Editing a nanobody against an ACT domain-containing protein

The target is an ACT domain-containing protein from an Actinomycetota bacterium: MREFTVTLANRPGQLAQLAKLLADHGVHLESLAAVALDGESIVRFLPQEPGLARRALDEAGLHYEEHPVLDTFVHGNTDALVELTEQLARAGVNIESMYLLHTNAEGRHFALIVDDTEAARSTLGT

The starting binder is a nanobody of 114 residues: QVQLVESGGGLVQVGGSLRLSCVVSGSIFDRSAVGWYRQAPGKRREMVADINVFGDTNYAGSVKGRFTISRDNAKKTSYLQMNNVKPEDTGVYYCRLKSGGNYWGQGTQVTVSS

The two are predicted to dock like this:
Amino acid sequence: MREFTVTLANRPGQLAQLAKLLADHGVHLESLAAVALDGESIVRFLPQEPGLARRALDEAGLHYEEHPVLDTFVHGNTDALVELTEQLARAGVNIESMYLLHTNAEGRHFALIVDDTEAARSTLGT
Amino acid sequence: QVQLVESGGGLVQVGGSLRLSCVVSGSIFDRSAVGWYRQAPGKRREMVADINVFGDTNYAGSVKGRFTISRDNAKKTSYLQMNNVKPEDTGVYYCRLKSGGNYWGQGTQVTVSS
């Protein structure tokens, strides 16, 4: 799984155009976040088909960044986030992006983008 | 199949204007960046301008301020407006789609005369 980051003008229709571009290439999304900042829209998304997403963005002439995603499951409920974030902090791992993908009766499923993927894997046991 | 057809080339006097067109067959145009390139005799093909799907443009320094690239998705056409042309603008102009196949047109000749 990979995270893609695209910067768009913060104008009506920009996200819709991006969404249509991805759909036309057969890209399905696990998650998406669009945040407005200083006249821009920063769009981060997790495609199920990273190769198709890359092709769509390249053909469109859009600039983007890609980052590897660490997938982890944390047991528990309200304290799961505290435990996860404290564990990463003790390992000196910085969280660049974080997604809550799913919650069930047993715990919470997170997608993480970190500065040190190997250190994060080691400390989380993933 | 994808076809790109350039038109609008010809003879133009120094300081004059010319508009080139590139008509693209099929919906691939709607999802592809378009580039215009030129090749003078004995020289390498060089980028002139490009335009992405969102309309953001880039220009070679030698044409910036004189040339304008645009696209019309309804007509599946890209335009290159050439103003204040110079002798060094003489060459064959090609349009290109940025895609897995790297599609190119056949080219249109532009000749700038005094």

The site brings together the target's strand residue L8, a helical stretch around Q17, and a second helix that runs through E59 and A60 into a loop at G61 and L62. The binder meets it with all three CDR loops. Residues are numbered sequentially along each chain, not by an antibody scheme. Every structure here is a computed model, and every binding outcome is a prediction drawn from such models.

1. What happens with V34→I, which enlarges a CDR1 residue that has no lasting contact with the target? The modelled interface is essentially unchanged. Isoleucine makes no lasting contact either, so the extra carbon probably has little bearing on the site. The starting design remains the running best.

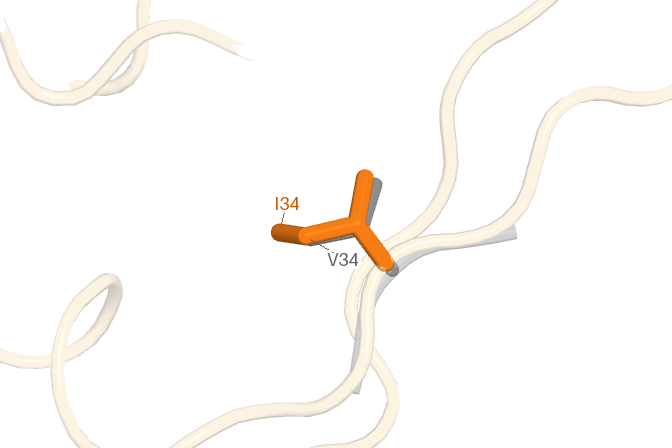
V34→I, with no target residue near enough to draw; close-ups show the old side chain in gray, the new in orange and target residues in blue. Each close-up shows one of several predicted models, with close polar atoms joined by dashes; a bond that most other predictions lack is treated as absent in the text.

2. The binder's A33, in CDR1, shares a backbone hydrogen bond with the target's E59, so what does A33→K do? The predicted effect is strongly negative, and the edit is dropped. No reliable bound arrangement emerges. Lysine might seem a natural partner for glutamate, but where two backbones approach this closely, a long side chain may be hard to accommodate.

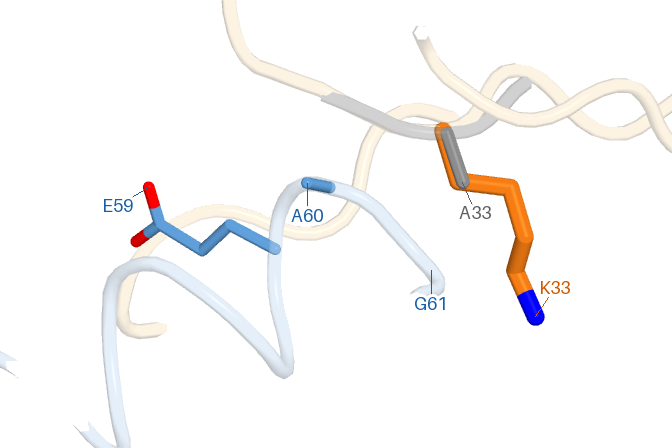
A33→K beside the target's E59, A60 and G61.

3. In CDR2, F54 lies against the target's L8, Q14, Q17, L18 and L62; how does F54→S fare? The variant is predicted to bind far more weakly and cannot be placed with confidence. The aromatic ring probably fills a largely hydrophobic hollow among the leucines, which a small, polar serine would leave empty. F54 stays.

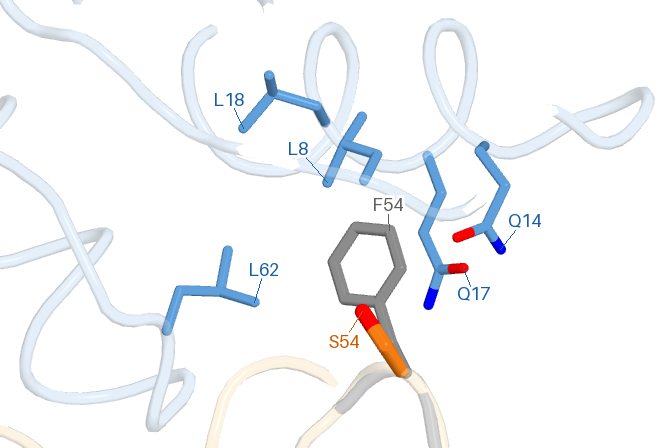
F54→S, laid onto the earlier design's pose, with the target's L8, Q14, Q17, L18 and L62.

4. What about S99→K, where the CDR3 serine rests against the target's acidic E59? The edit is predicted to be harmful and is set aside. The model settles on no dependable pose, which leaves the cause uncertain. Evidently, placing a positive charge near a negative one does not guarantee a useful salt bridge.

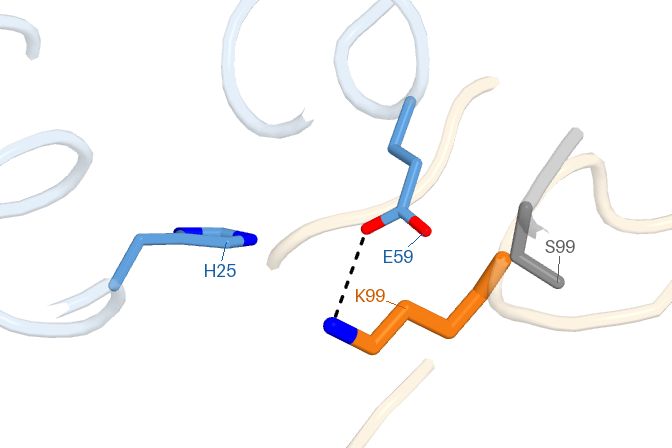
S99→K near the target's H25 and E59.

5. The binder's S32 only grazes the target's E59, while V53 sits against A60 and hydrogen-bonds through its backbone to Q17 and A60. What follows from S32→D together with V53→K? The modelled interface deteriorates sharply, with no convincing pose, and neither edit is kept. Aspartate might repel E59, and lysine might crowd the backbone bonds, but this step cannot separate the two.

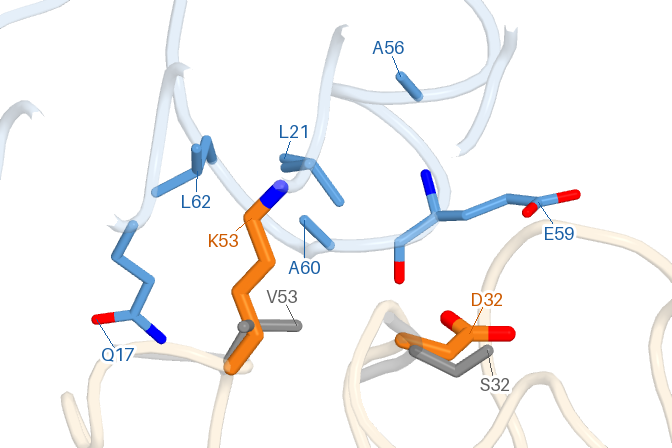
S32→D and V53→K, laid onto the earlier design's pose, with target residues including Q17, E59 and A60.

6. Now take S32→T, again at the fringe of E59, with N52→A, where the CDR2 asparagine touches the target's G61 and hydrogen-bonds to its backbone. What does the pair do? The variant is predicted to bind more weakly and is discarded. Its placement is uncertain. Alanine has no amide to offer G61, a plausible cost, although threonine may share the blame.

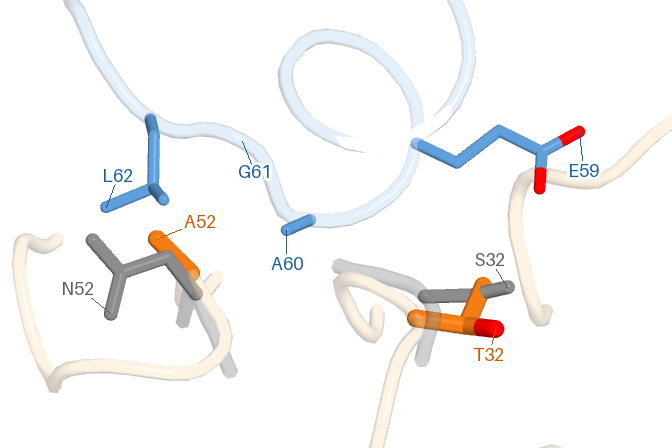
S32→T and N52→A beside the target's E59, A60, G61 and L62.

7. R31, in CDR1, leans on the target's H25; what comes of R31→N? The modelled interface improves, and this becomes the running best. N31 lies against the target's L21 and hydrogen-bonds to D24, while the binder's V53 gains contact with L62. The shorter, neutral side chain seems to fit this helix better, with its amide placed to meet the aspartate.

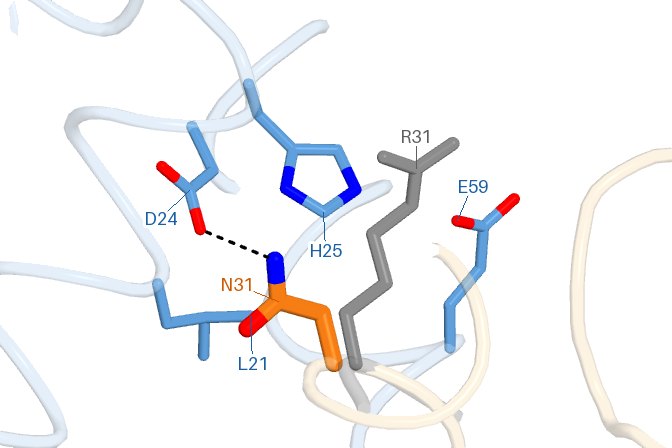
R31→N with the target's L21, D24, H25 and E59.

8. With N31 in place, what does S32→L do to the serine that skims the target's E59? The edit is predicted to be harmless, but brings no clear gain, so the running best stands. Leucine makes fuller contact with E59. A hydrophobic side chain beside a charged surface residue may simply have little to earn.

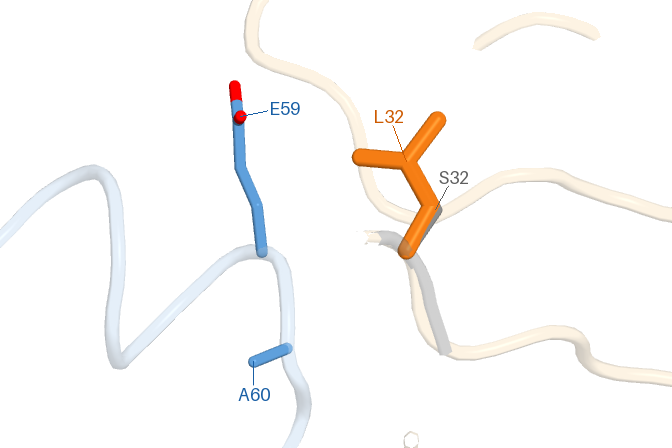
S32→L next to the target's E59 and A60.

9. The binder's V53 now touches the target's A60 and L62, besides its backbone bonds to Q17 and A60. How does V53→A turn out? The variant is predicted to bind more tightly and takes over as the running best. Alanine keeps both bonds and the A60 contact, but loses L62. The contacts alone do not explain the gain; perhaps a smaller side chain lets the loop sit more comfortably.

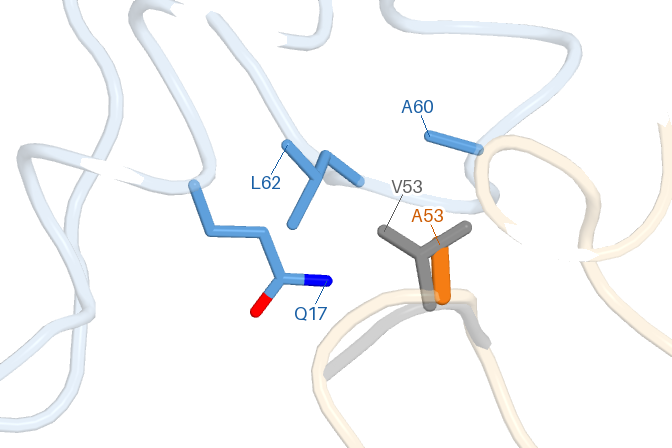
V53→A among the target's Q17, A60 and L62.

10. N31 rests on the target's L21 and hydrogen-bonds to D24, so what is the effect of N31→I? It is predicted to be very harmful, and asparagine is retained. No trustworthy pose is found. Isoleucine could suit a leucine neighbor, but its side chain cannot hydrogen-bond to D24, and its branched shape may fit poorly.

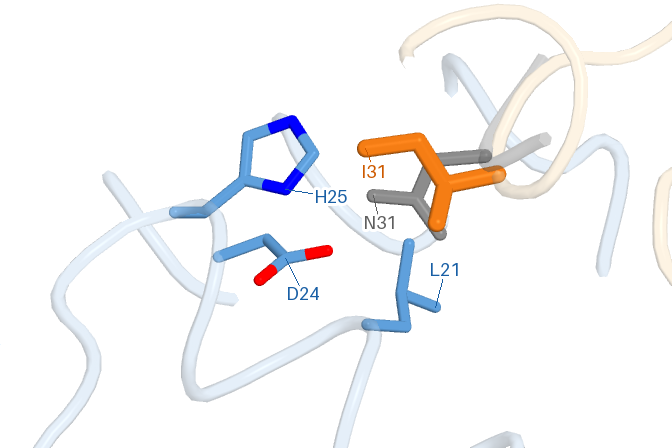
N31→I facing the target's L21, D24 and H25.

11. How does A33→K behave now that the binder carries N31 and A53, with A33 still bonded to the backbone of the target's E59? The predicted effect is negative, so alanine stays. This time lysine keeps the backbone bond and adds contact with G61, but forms no salt bridge to E59. As in step 2, the position appears to prefer a small side chain.

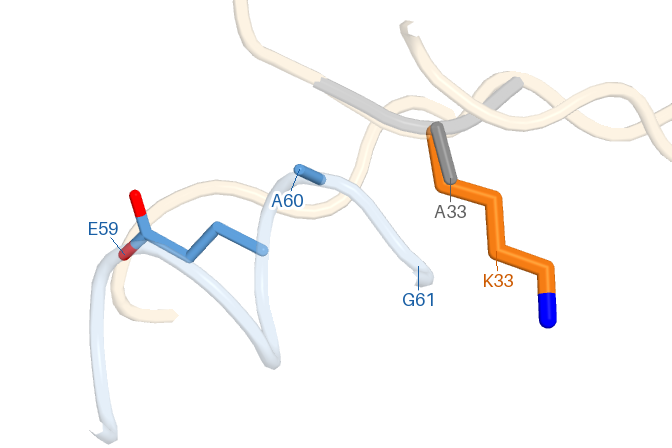
A33→K alongside the target's E59, A60 and G61.

12. Consider A53→P with F54→G. The alanine touches the target's A60 and makes backbone bonds to Q17 and A60, and the phenylalanine lies against L8, Q17, L18 and L62; what results? The modelled interface deteriorates severely, leaving no credible pose, and both edits are dropped. Proline lacks the backbone NH needed to donate a hydrogen bond, and glycine removes the ring. Either could be responsible.

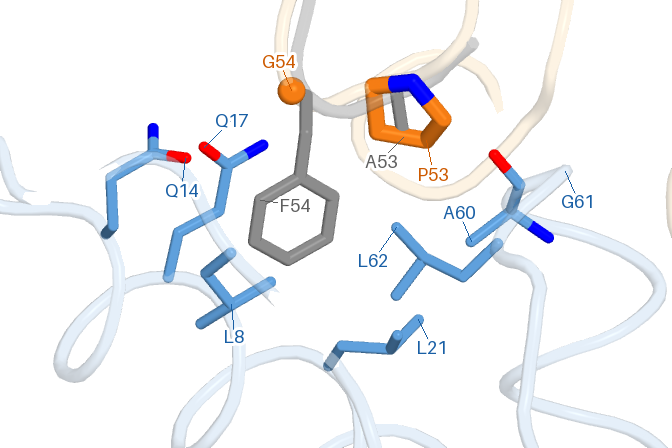
A53→P and F54→G, laid onto the earlier design's pose, with target residues including L8, Q17, A60 and L62.

13. What if N31→S puts another polar residue where asparagine meets the target's L21 and D24? The variant is predicted to bind more weakly and is not carried forward. Serine loses both contacts and instead forms a backbone hydrogen bond with A60. Together with the arginine and isoleucine results, this suggests that the position needs the right length as well as polarity.

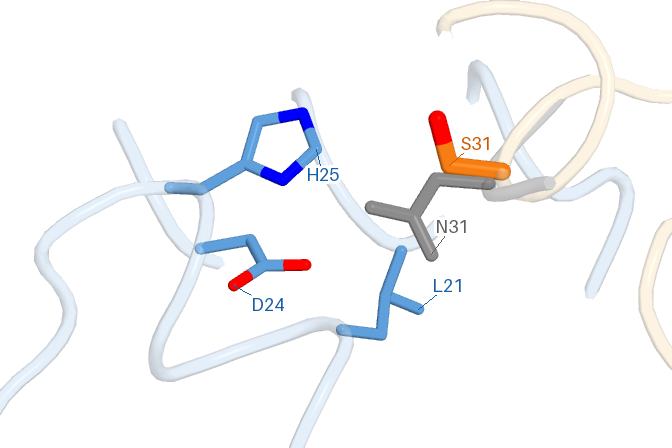
N31→S near the target's L21, D24 and H25.

14. V34 has no lasting target contact, while A53 touches A60 and is backbone-bonded to Q17 and A60. What do V34→I and A53→V do together? The predicted effect is negative, and the running best is unchanged. The contacts stay as they were and offer no explanation. Since V34→I was neutral in step 1 and alanine outdid valine in step 9, the valine at 53 is the likelier cause.

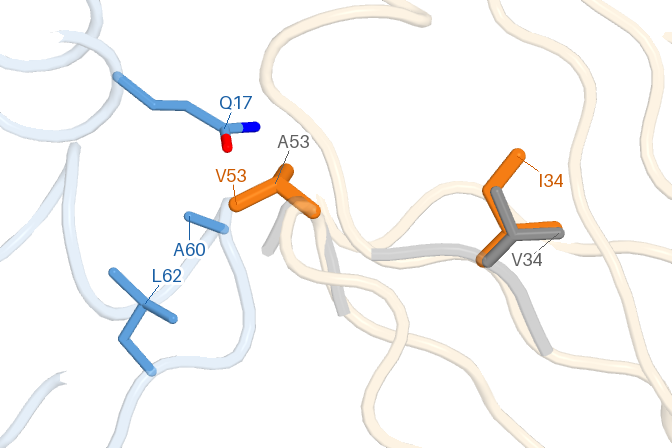
V34→I and A53→V, with the target's Q17, A60 and L62.

15. The binder's S32 brushes the target's E59 and A60, and N102, in CDR3, has no lasting contact. What comes of S32→L plus N102→T? The pair is predicted to be helpful and gives a new running best. L32 still only brushes those residues and T102 stays clear, but the binder's I28 now meets D24. A subtle loop shift may be involved. S32→L was neutral on an earlier design and N102→T is untested alone, so neither can claim the credit.

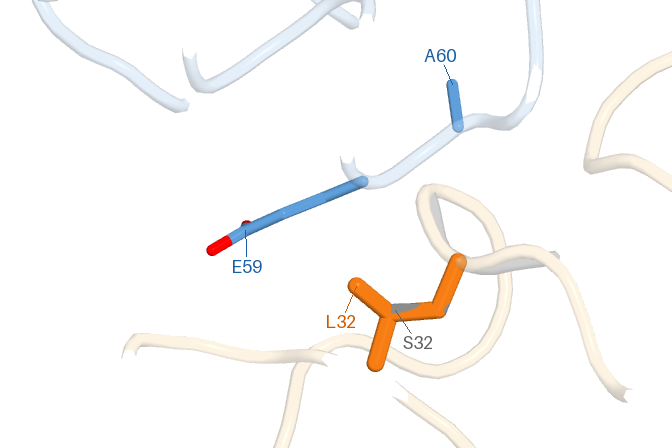
S32→L by the target's E59 and A60.

16. A53 holds its backbone bonds to the target's Q17 and A60, and F54 lies against L8, Q14, Q17, L18 and L62. Where do A53→V and F54→R lead? The variant is predicted to bind much more weakly, has no reliable pose and is rejected. Burying a charged arginine among leucines is probably costly, though valine was already disfavored at 53 and may contribute.

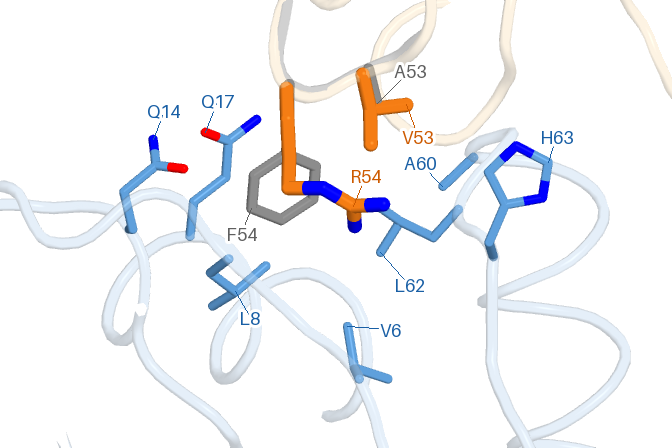
A53→V and F54→R, laid onto the earlier design's pose, with target residues including L8, Q17, A60 and L62.

The best design overall comes from step 15 and carries R31→N, S32→L, V53→A and N102→T: QVQLVESGGGLVQVGGSLRLSCVVSGSIFDNLAVGWYRQAPGKRREMVADINAFGDTNYAGSVKGRFTISRDNAKKTSYLQMNNVKPEDTGVYYCRLKSGGTYWGQGTQVTVSS

It is predicted to bind far more tightly than the start, although confidence in its modelled interface is only moderate.

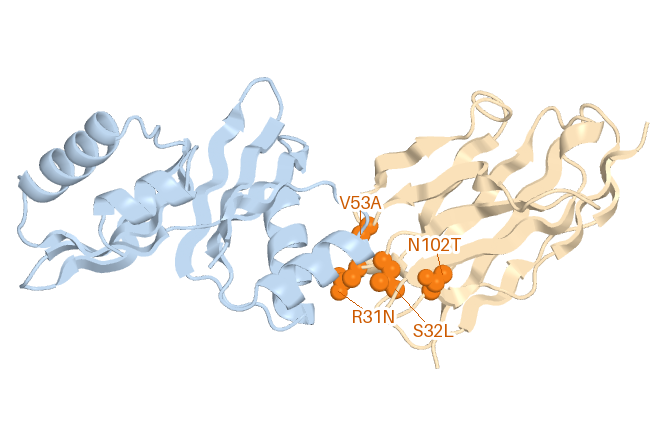
The final complex, with the target in pale blue, the binder in pale orange and the side chains that differ from the start as orange spheres.

What does this target want from a binder? The predictions favor a large hydrophobic side chain at binder position 54, here phenylalanine, among the target's L8, L18 and L62. They favor asparagine at 31, reaching both L21 and D24, with I28 also against D24. Alanine is the preferred residue among those tried at 33 and 53, where the backbone makes the hydrogen bonds: 33 to E59, and 53 to Q17 and A60. The binder's N52 and G100 add bonds to G61 and E59, and L32 with T102 is favored as a pair.

The predictions argue against shrinking F54, adding bulk at 33 or 53, and placing lysine at 33 or 99 merely because E59 is nearby. At this site, fit and well-placed hydrogen bonds appear to matter more than added charge.